# Designing an antibody Fv against a Burkholderiales HEAT-repeat lyase

The target, a lyase containing a HEAT-repeat domain (possibly just one domain of it): MQEADNSKIRDLLWLNLQESEDDVRGEALMGLAFRKDKRIIPVLLELLDDDCRIFELNAAESIASPLLLERLNTIEKSVAGDDSIDSYWYRCLVDAIAKCSHTHIQEQPSLLGT

The starting Fv, whose residues are marked HC (heavy) or LC (light), unlike the target's, and numbered sequentially along each chain: VH: QVQLQESGAEVMKPGASVKISCKATGYTSGLDKMEWVKQRPGHGLEWIGEIFTVIGANYYNEKFKGKATFTADTSSNTAYMQLSSLTSEDSAVYYCARKGNGEYYWGQGTTLTVSS VL: DIELTQSPATLSVTPGDSVSLSCRASQSIGRRLHWYQQKSHESPRLLIKYAKRLESGIPSRFSGSGSGTDFTLSINSVETEDFGMYFCQQSGGYRTTFGGGTKLEIK

The two are predicted to dock like this:
Amino acid sequence: MQEADNSKIRDLLWLNLQESEDDVRGEALMGLAFRKDKRIIPVLLELLDDDCRIFELNAAESIASPLLLERLNTIEKSVAGDDSIDSYWYRCLVDAIAKCSHTHIQEQPSLLGT
Amino acid sequence: QVQLQESGAEVMKPGASVKISCKATGYTSGLDKMEWVKQRPGHGLEWIGEIFTVIGANYYNEKFKGKATFTADTSSNTAYMQLSSLTSEDSAVYYCARKGNGEYYWGQGTTLTVSS
Amino acid sequence: DIELTQSPATLSVTPGDSVSLSCRASQSIGRRLHWYQQKSHESPRLLIKYAKRLESGIPSRFSGSGSGTDFTLSINSVETEDFGMYFCQQSGGYRTTFGGGTKLEIK
Repeated sequence: MQEADNSKIRDLLWLNLQESEDDVRGEALMGLAFRKDKRIIPVLLELLDDDCRIFELNAAESIASPLLLERLNTIEKSVAGDDSIDSYWYRCLVDAIAKCSHTHIQEQPSLLGT
Repeated sequence: QVQLQESGAEVMKPGASVKISCKATGYTSGLDKMEWVKQRPGHGLEWIGEIFTVIGANYYNEKFKGKATFTADTSSNTAYMQLSSLTSEDSAVYYCARKGNGEYYWGQGTTLTVSS
Repeated sequence: DIELTQSPATLSVTPGDSVSLSCRASQSIGRRLHWYQQKSHESPRLLIKYAKRLESGIPSRFSGSGSGTDFTLSINSVETEDFGMYFCQQSGGYRTTFGGGTKLEIK
């Protein structure tokens, strides 16, 4: 029952991602990420770059998937030390990296045993 | 790196339709998104829209709804744009483009000439 | 939609002159403004992203400034290879839009 209701909410969010205005699409992306809908991982891999919106960075933080780490780290390297980059945007990037890294460490406990 | 190869130049009559292709290479996964841009001589660049295959959606600039239609063949990594009911106003160079890491990768452009 | 207005439409200059090209956005886009150069029969080439960040391989005579709604591309001491079209492009909204362009031509 709860799984079916959550699935209906995710389907509505997916529809908003497909059809709605840009800000509503961004909110839908974050809502799907909060609900751990893994369908957004390939979407985020497409959208994440050094020009992406805060919506994409917050969604990456919320989905917290190690599959995003290589893209996020590449972005961080390309913008590190660049004073023209917005500081809040950079903070969101670092927070996304931290969350995705934390999940990666937990999925490989042998890296924590030493 | 991503490379985008468009189909060759087209000369068409008013009222016809044309389909421009854009083959992408250098992707490690399938074709996820493609954008289309129009450039008339002496005019700026106009965003036509995008096909976002990973979402399953097409997004069009309102000016091009009913004029342009996007499709894709993910097995061949090829995107298509069909332009219908051609007029002389459709004579332009058409680019496919794909954004990656803050930079657009551009096709070489397809010149469309519509003349009677 | 976010409209970009470029001015002037045409700049006629002699090599060695310094120039500034303007791009104005219809609403604030922060620093999500990018500058492209396009020479005849070529695809656009990215010069500057995030208003001020010079792309690798672009000569240092190119620079960008501004934020919010008012942006400037500056070329210090124009060289003969710099003649062509210049476009601004925004990434602050749900769709990409471009300015109408500034033609930089030899006087």

All structures and binding effects here are computed, not measured.

## Step 1

With isoleucine in place of HC Phe52 and phenylalanine in place of LC Tyr94, is the Fv a tighter or looser binder? Far looser, the prediction says. In the parent sequence, HC Phe52 packs against Glu46 and Leu47, while LC Tyr94 rests on Asp22. The variant cannot be placed reliably, so contacts cannot explain the loss.

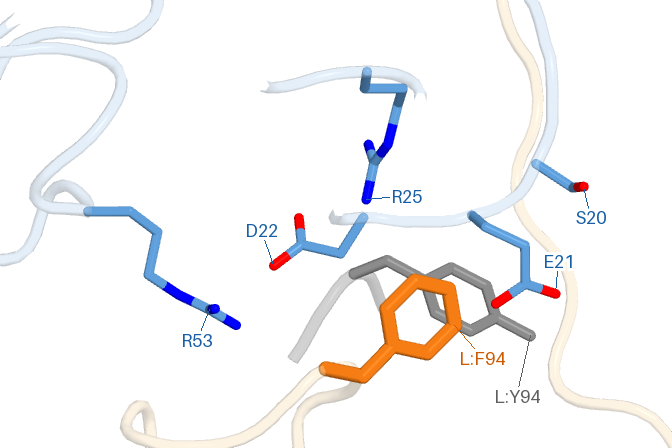
Phenylalanine in place of LC Tyr94, near Asp22, Arg25 and Arg53, with the old side chain gray, the new orange and the target blue. Each close-up shows one of several predicted models, with close polar atoms joined by dashes; the description keeps to bonds found in a majority of the models.

## Step 2

Imagine serine in place of LC Arg31 and arginine in place of LC Ser91. How would affinity compare? It is predicted to be lower. LC 31 gives up its packing on Ile85, and LC 91 its hydrogen bond to Asp51. Arginine's charge suits aspartate, but it only grazes Asp51, perhaps being too long here.

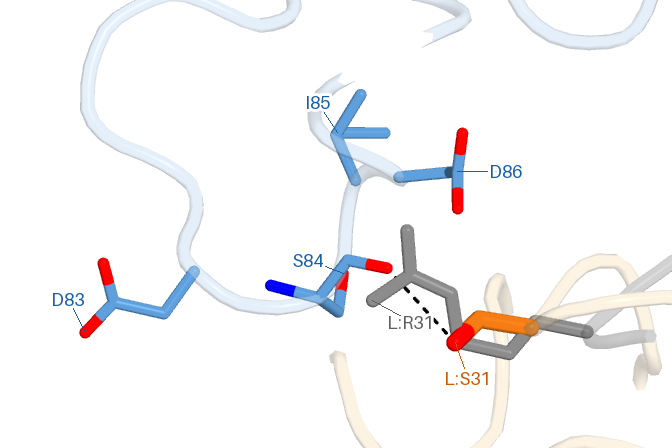
Serine in place of LC Arg31, near Ser84 and Ile85.

## Step 3

What does aspartate in place of HC Gly102 do to binding? Predicted binding weakens. Glycine's backbone hydrogen bond to Asp50 gives way to a negative charge beside that same carboxylate, so repulsion is the likely cause.

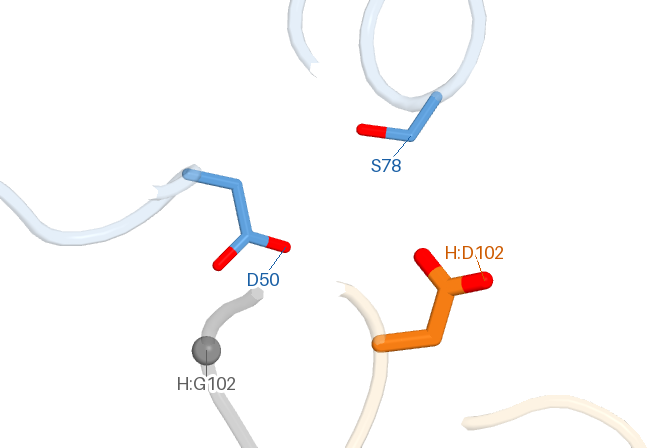
Aspartate in place of HC Gly102, near Asp50 and Ser78, with the old binder overlaid on the new pose.

## Step 4

Does methionine in place of HC Gly102 favor or disfavor binding? Neither, by prediction. The backbone bond goes again, but this uncharged side chain lies against Asp49, Asp50 and Ile75, which may compensate. The position apparently tolerates bulk better than negative charge.

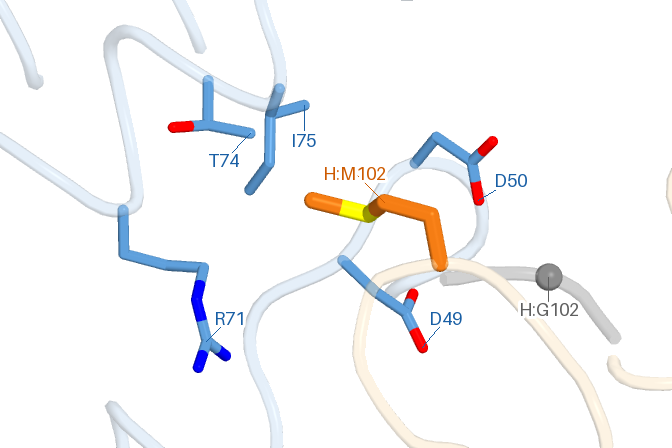
Methionine in place of HC Gly102, near Asp49, Asp50 and Ile75, with the old binder overlaid on the new pose.

## Step 5

Is binding tighter or looser with phenylalanine in place of HC Leu31 and tyrosine in place of HC Asp32? It is predicted to be tighter, and both mutations join the parent sequence. HC 31 makes no lasting contact either way. At HC 32, an acid beside Glu46 becomes a ring against Pro42 and Glu46, and HC Ile55 gains a backbone hydrogen bond to Trp14. Relief of repulsion is plausible, though neither mutation is tested alone.

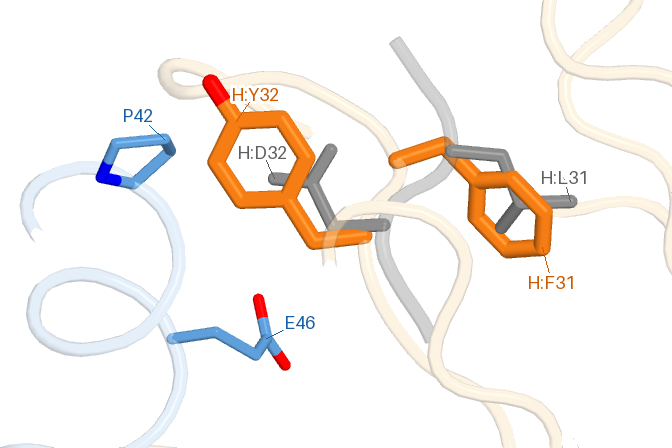
Phenylalanine in place of HC Leu31 and tyrosine in place of HC Asp32, with Pro42 and Glu46.

## Step 6

Suppose we put leucine in place of HC Asn101 and glycine in place of LC His34. How does affinity compare? Computed affinity is roughly unchanged. Where asparagine only brushes Asp49, leucine nestles against Asp49, Arg71, Thr74 and Ile75. Glycine forfeits histidine's hydrogen bond to Asp51, so a gain and a loss may cancel.

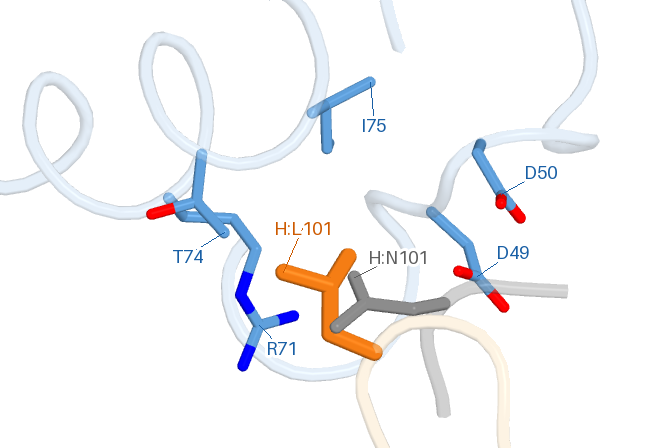
Leucine in place of HC Asn101, near Asp49, Arg71, Thr74 and Ile75.

## Step 7

What follows from phenylalanine in place of HC Val54 and tyrosine in place of HC Arg98? Predicted binding becomes much weaker. The larger HC 54 keeps Pro42 but trades Val43 for Glu46, and neutral tyrosine loses arginine's salt bridge to Glu46. New polar contacts, including a salt bridge from HC Lys99 to Asp50, apparently cannot compensate.

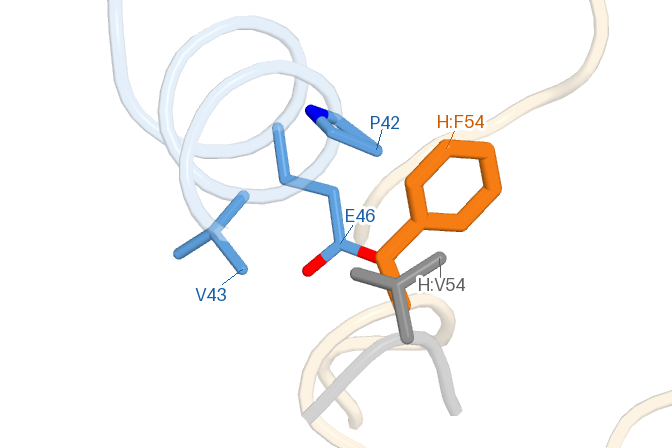
Phenylalanine in place of HC Val54, near Pro42, Val43 and Glu46.

## Step 8

Does arginine in place of HC Lys33 help or hinder binding? Neither, in the model. Lysine packs against Glu46, whereas arginine only skims Glu46 and Leu47. Keeping a positive charge near the acid may be enough.

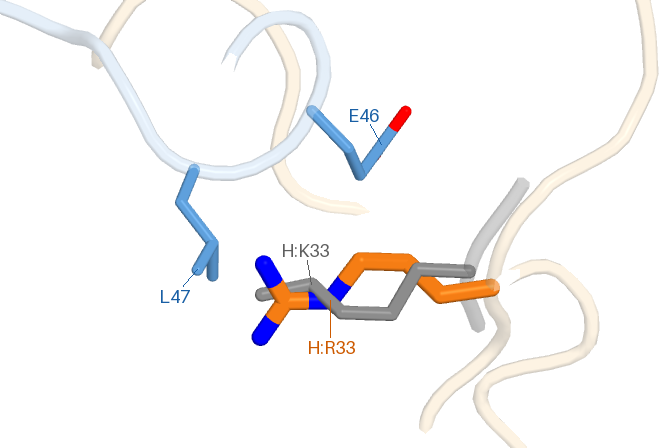
Arginine in place of HC Lys33, near Glu46 and Leu47.

## Step 9

Do glutamine in place of LC Lys52 and valine in place of LC Tyr94 make a tighter or looser binder? A looser one is predicted. LC 52 keeps its contact with Ser84. In the current parent sequence, LC Tyr94 lies against Asp22, Arg25 and Arg53 and hydrogen-bonds to Glu56 and, through its backbone, Asp22. Valine retains only the Asp22 packing, making it the likelier cause.

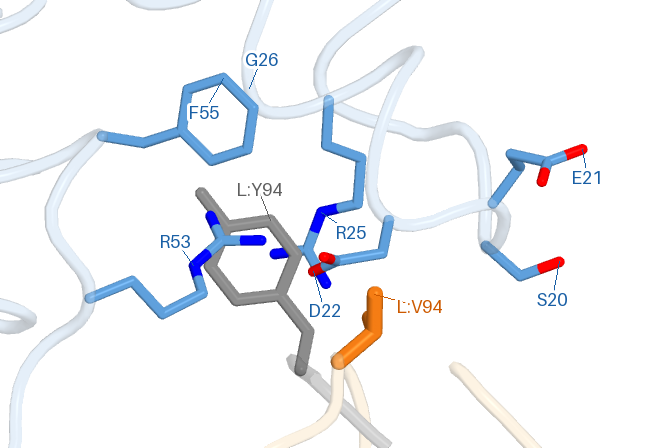
Valine in place of LC Tyr94, near Asp22, Arg25 and Arg53.

## Step 10

Picture arginine in place of HC Lys33 together with isoleucine in place of HC Ala57. Where does affinity land? Far lower, by prediction. The two positions still touch Glu46 and Gln18 respectively, but HC Val54 loses Val43, and HC Ile55 loses Trp14 and Leu17. Since the arginine alone is neutral, isoleucine may be crowding this loop, by itself or in combination.

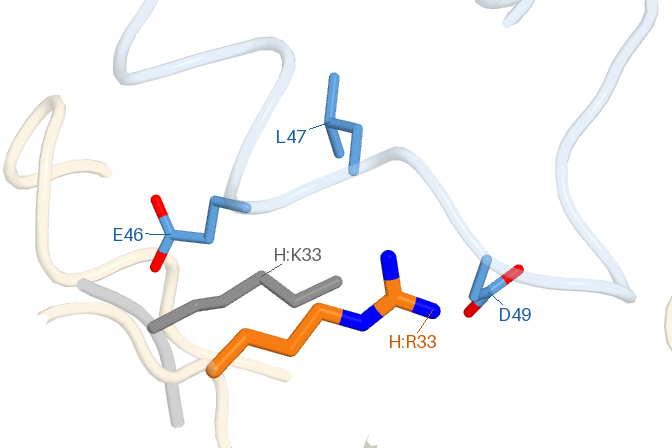
Arginine in place of HC Lys33, near Glu46, Leu47 and Asp49.

## Step 11

What is the consequence of asparagine in place of LC Tyr94? Modelled binding weakens. Like valine, asparagine keeps the Asp22 packing but loses Arg25, Arg53 and both hydrogen bonds. Polarity alone seems a poor substitute for tyrosine's reach and broad ring.

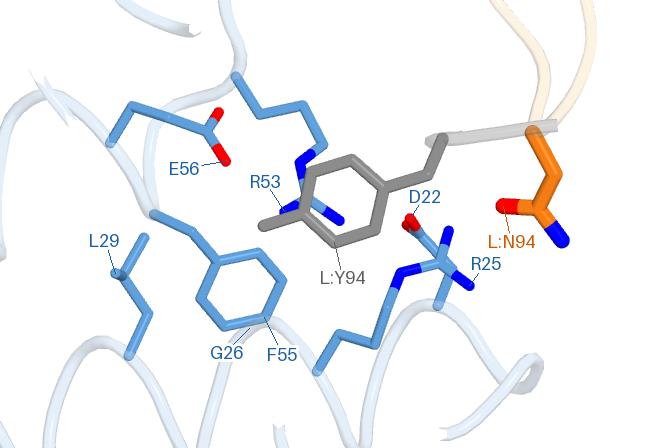
Asparagine in place of LC Tyr94, near Asp22, Arg25, Arg53 and Glu56.

## Step 12

Is binding favored or disfavored by methionine in place of HC Val54 and histidine in place of HC Arg98? The prediction disfavors it. Methionine preserves the contacts with Pro42 and Val43, but the shorter, mostly neutral histidine scarcely reaches Glu46. As in step 7, the missing salt bridge is a suspect, although HC 54 changes both times.

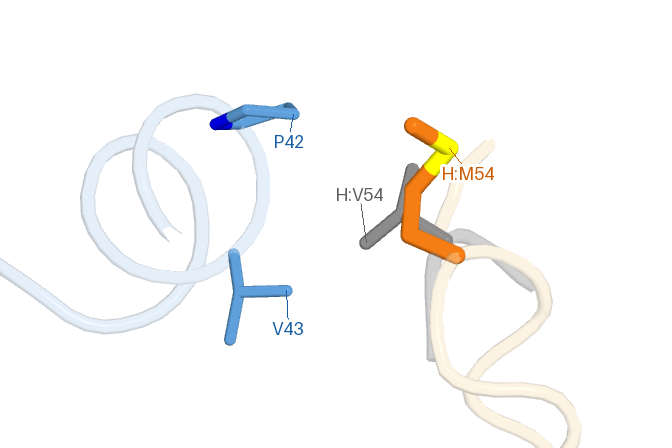
Methionine in place of HC Val54, near Pro42 and Val43.

## Step 13

With asparagine in place of HC Gly56 and phenylalanine in place of LC Arg31, is binding tighter or looser? Predicted affinity about matches the parent sequence. HC 56 stays at the fringe of Gln18. Phenylalanine drops arginine's packing on Ser84 and its hydrogen bonds to the Asp83 and Ser84 backbone, suggesting these contribute little.

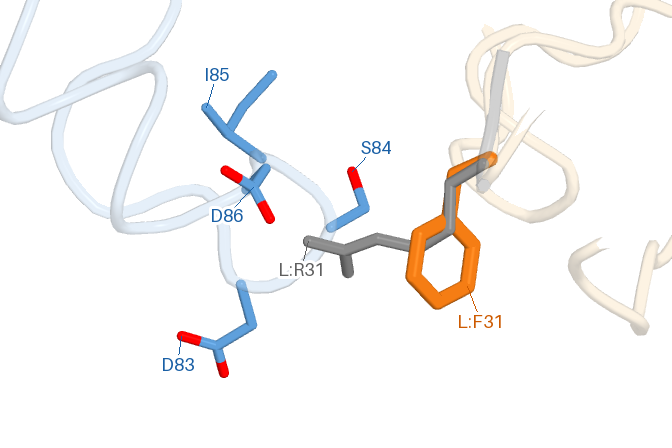
Phenylalanine in place of LC Arg31, near Asp83 and Ser84.

## Step 14

Imagine only threonine in place of HC Ile55. How would affinity compare? It is predicted to be far lower. Isoleucine sits against Leu17, Gln18 and Val43, its backbone bonding to Trp14 and Gln18. Threonine touches only Trp14, and the Fv shifts, taking HC Tyr32 off Pro42 and Glu46. A hydroxyl probably suits this largely hydrophobic patch poorly.

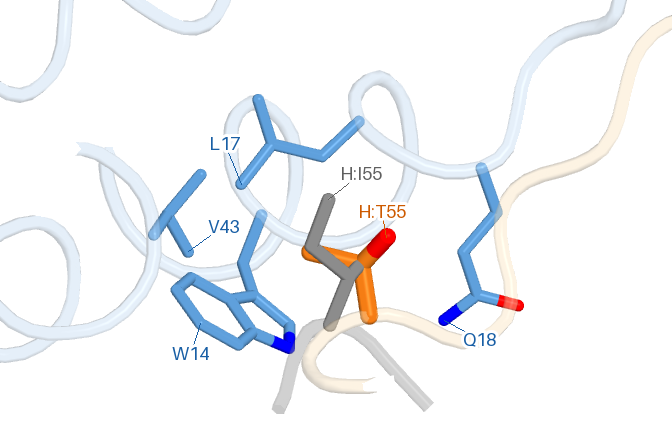
Threonine in place of HC Ile55, near Trp14, Leu17, Gln18 and Val43.

## Step 15

What effect does serine in place of LC Arg31 have alone? Predicted binding hardly changes, although the contacts with Asp83 and Ser84 disappear. This points to arginine at LC 91 as the problem in step 2, though the parent sequence differs there.

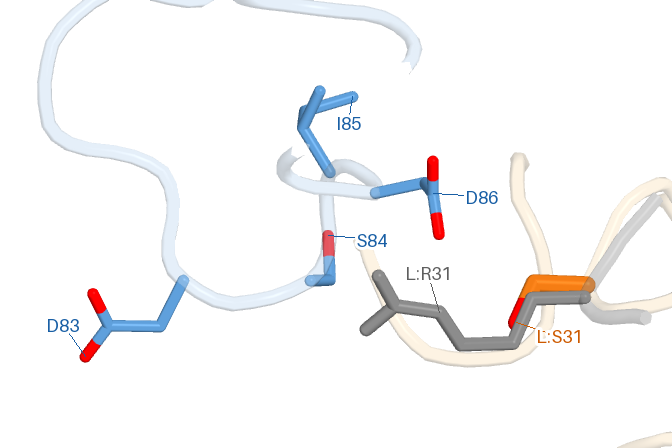
Serine in place of LC Arg31, near Asp83 and Ser84.

## Step 16

Do phenylalanine in place of HC Tyr32 and valine in place of HC Gly56 favor binding or disfavor it? They are predicted to do neither. The ring leaves Pro42 and only grazes Glu46, while valine adds a backbone hydrogen bond to Gln18. These may offset, or being uncharged may matter more at HC 32 than close packing.

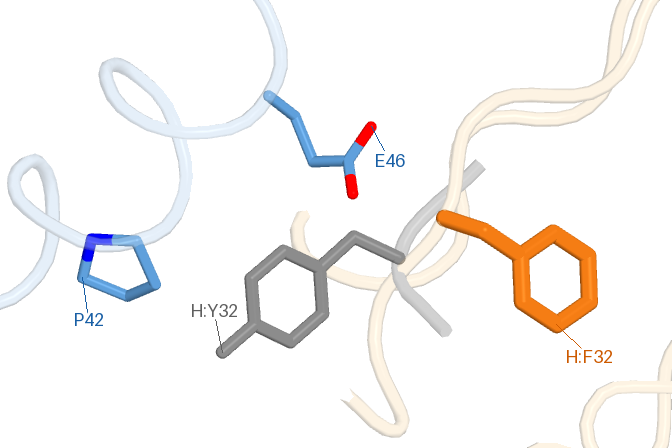
Phenylalanine in place of HC Tyr32, near Pro42 and Glu46.

## Step 17

Does alanine in place of HC Phe52 tighten or loosen binding? It loosens it, according to the prediction. The ring's contacts with Glu46 and Leu47 vanish, and HC Tyr32 slips off Pro42. A methyl group is presumably too small to reach this helix.

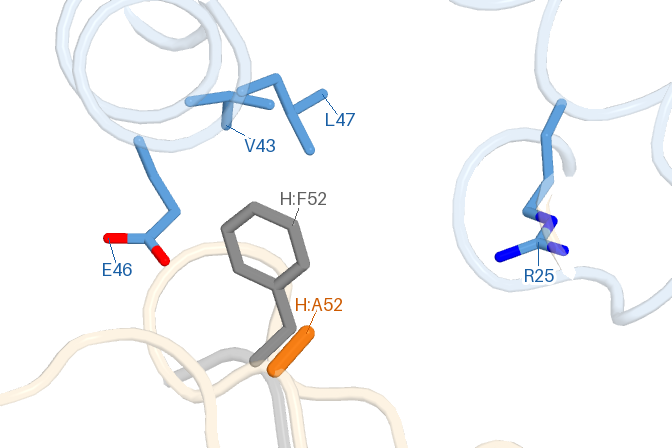
Alanine in place of HC Phe52, near Val43, Glu46 and Leu47.

## Step 18

Consider valine in place of HC Ile55. How does affinity compare? Predicted affinity is higher, and the mutation is kept. Valine makes the same contacts with Trp14, Leu17, Gln18 and Val43, so these do not explain the gain. It closely matches threonine in shape, which suggests that polarity, not size, is the trouble in step 14.

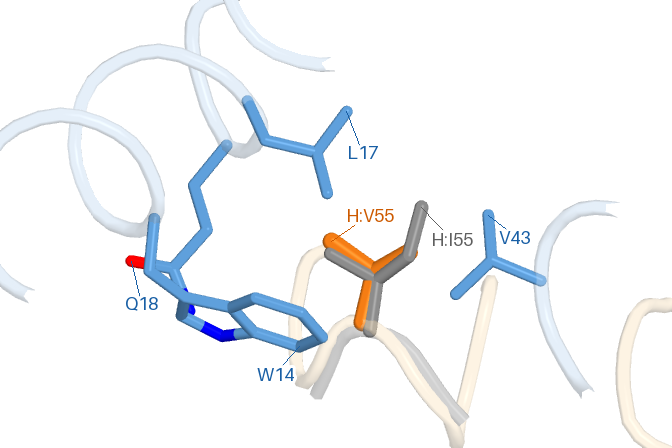
Valine in place of HC Ile55, near Trp14, Leu17, Gln18 and Val43.

## What this target wants

The best design carries HC Phe31, Tyr32 and Val55 and is predicted to outperform the start, with a moderately confident interface: VH: QVQLQESGAEVMKPGASVKISCKATGYTSGFYKMEWVKQRPGHGLEWIGEIFTVVGANYYNEKFKGKATFTADTSSNTAYMQLSSLTSEDSAVYYCARKGNGEYYWGQGTTLTVSS VL: DIELTQSPATLSVTPGDSVSLSCRASQSIGRRLHWYQQKSHESPRLLIKYAKRLESGIPSRFSGSGSGTDFTLSINSVETEDFGMYFCQQSGGYRTTFGGGTKLEIK

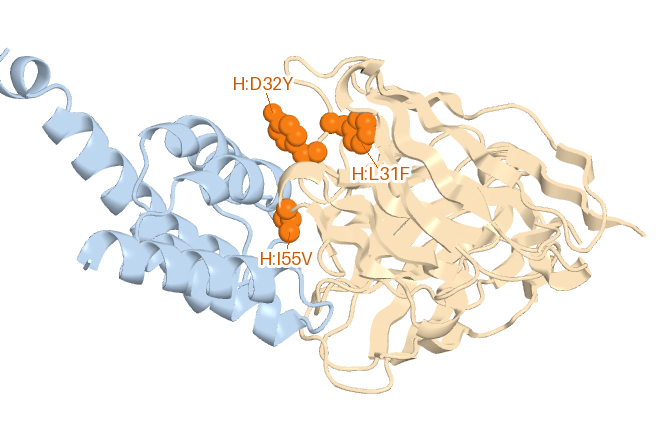
The final complex, with the target pale blue, the binder pale orange and side chains that differ from the start as orange spheres.

The predictions favor hydrophobic HC residues against the target's helices: a small, branched valine at HC 55 on Leu17, Gln18 and Val43, and phenylalanine at HC 52 on Glu46 and Leu47. They also favor tyrosine at LC 94, spanning Asp22, Arg25, Arg53 and Glu56.

Near the target's acids, they favor positive or neutral partners. Glu46 meets HC Arg98 and Tyr32. Asp50 pairs with LC Lys49 and Arg53, and Asp51 with HC Lys99 and LC Arg32, though these four salt bridges are never tested directly. LC 31 and HC 56 appear permissive.

The predictions argue against an acid at HC 102, threonine at HC 55, and smaller side chains at HC 52 or LC 94. On the weaker evidence of paired mutations, they also discourage an acid at HC 32, replacing HC Arg98, and bulk at HC 57 or LC 91.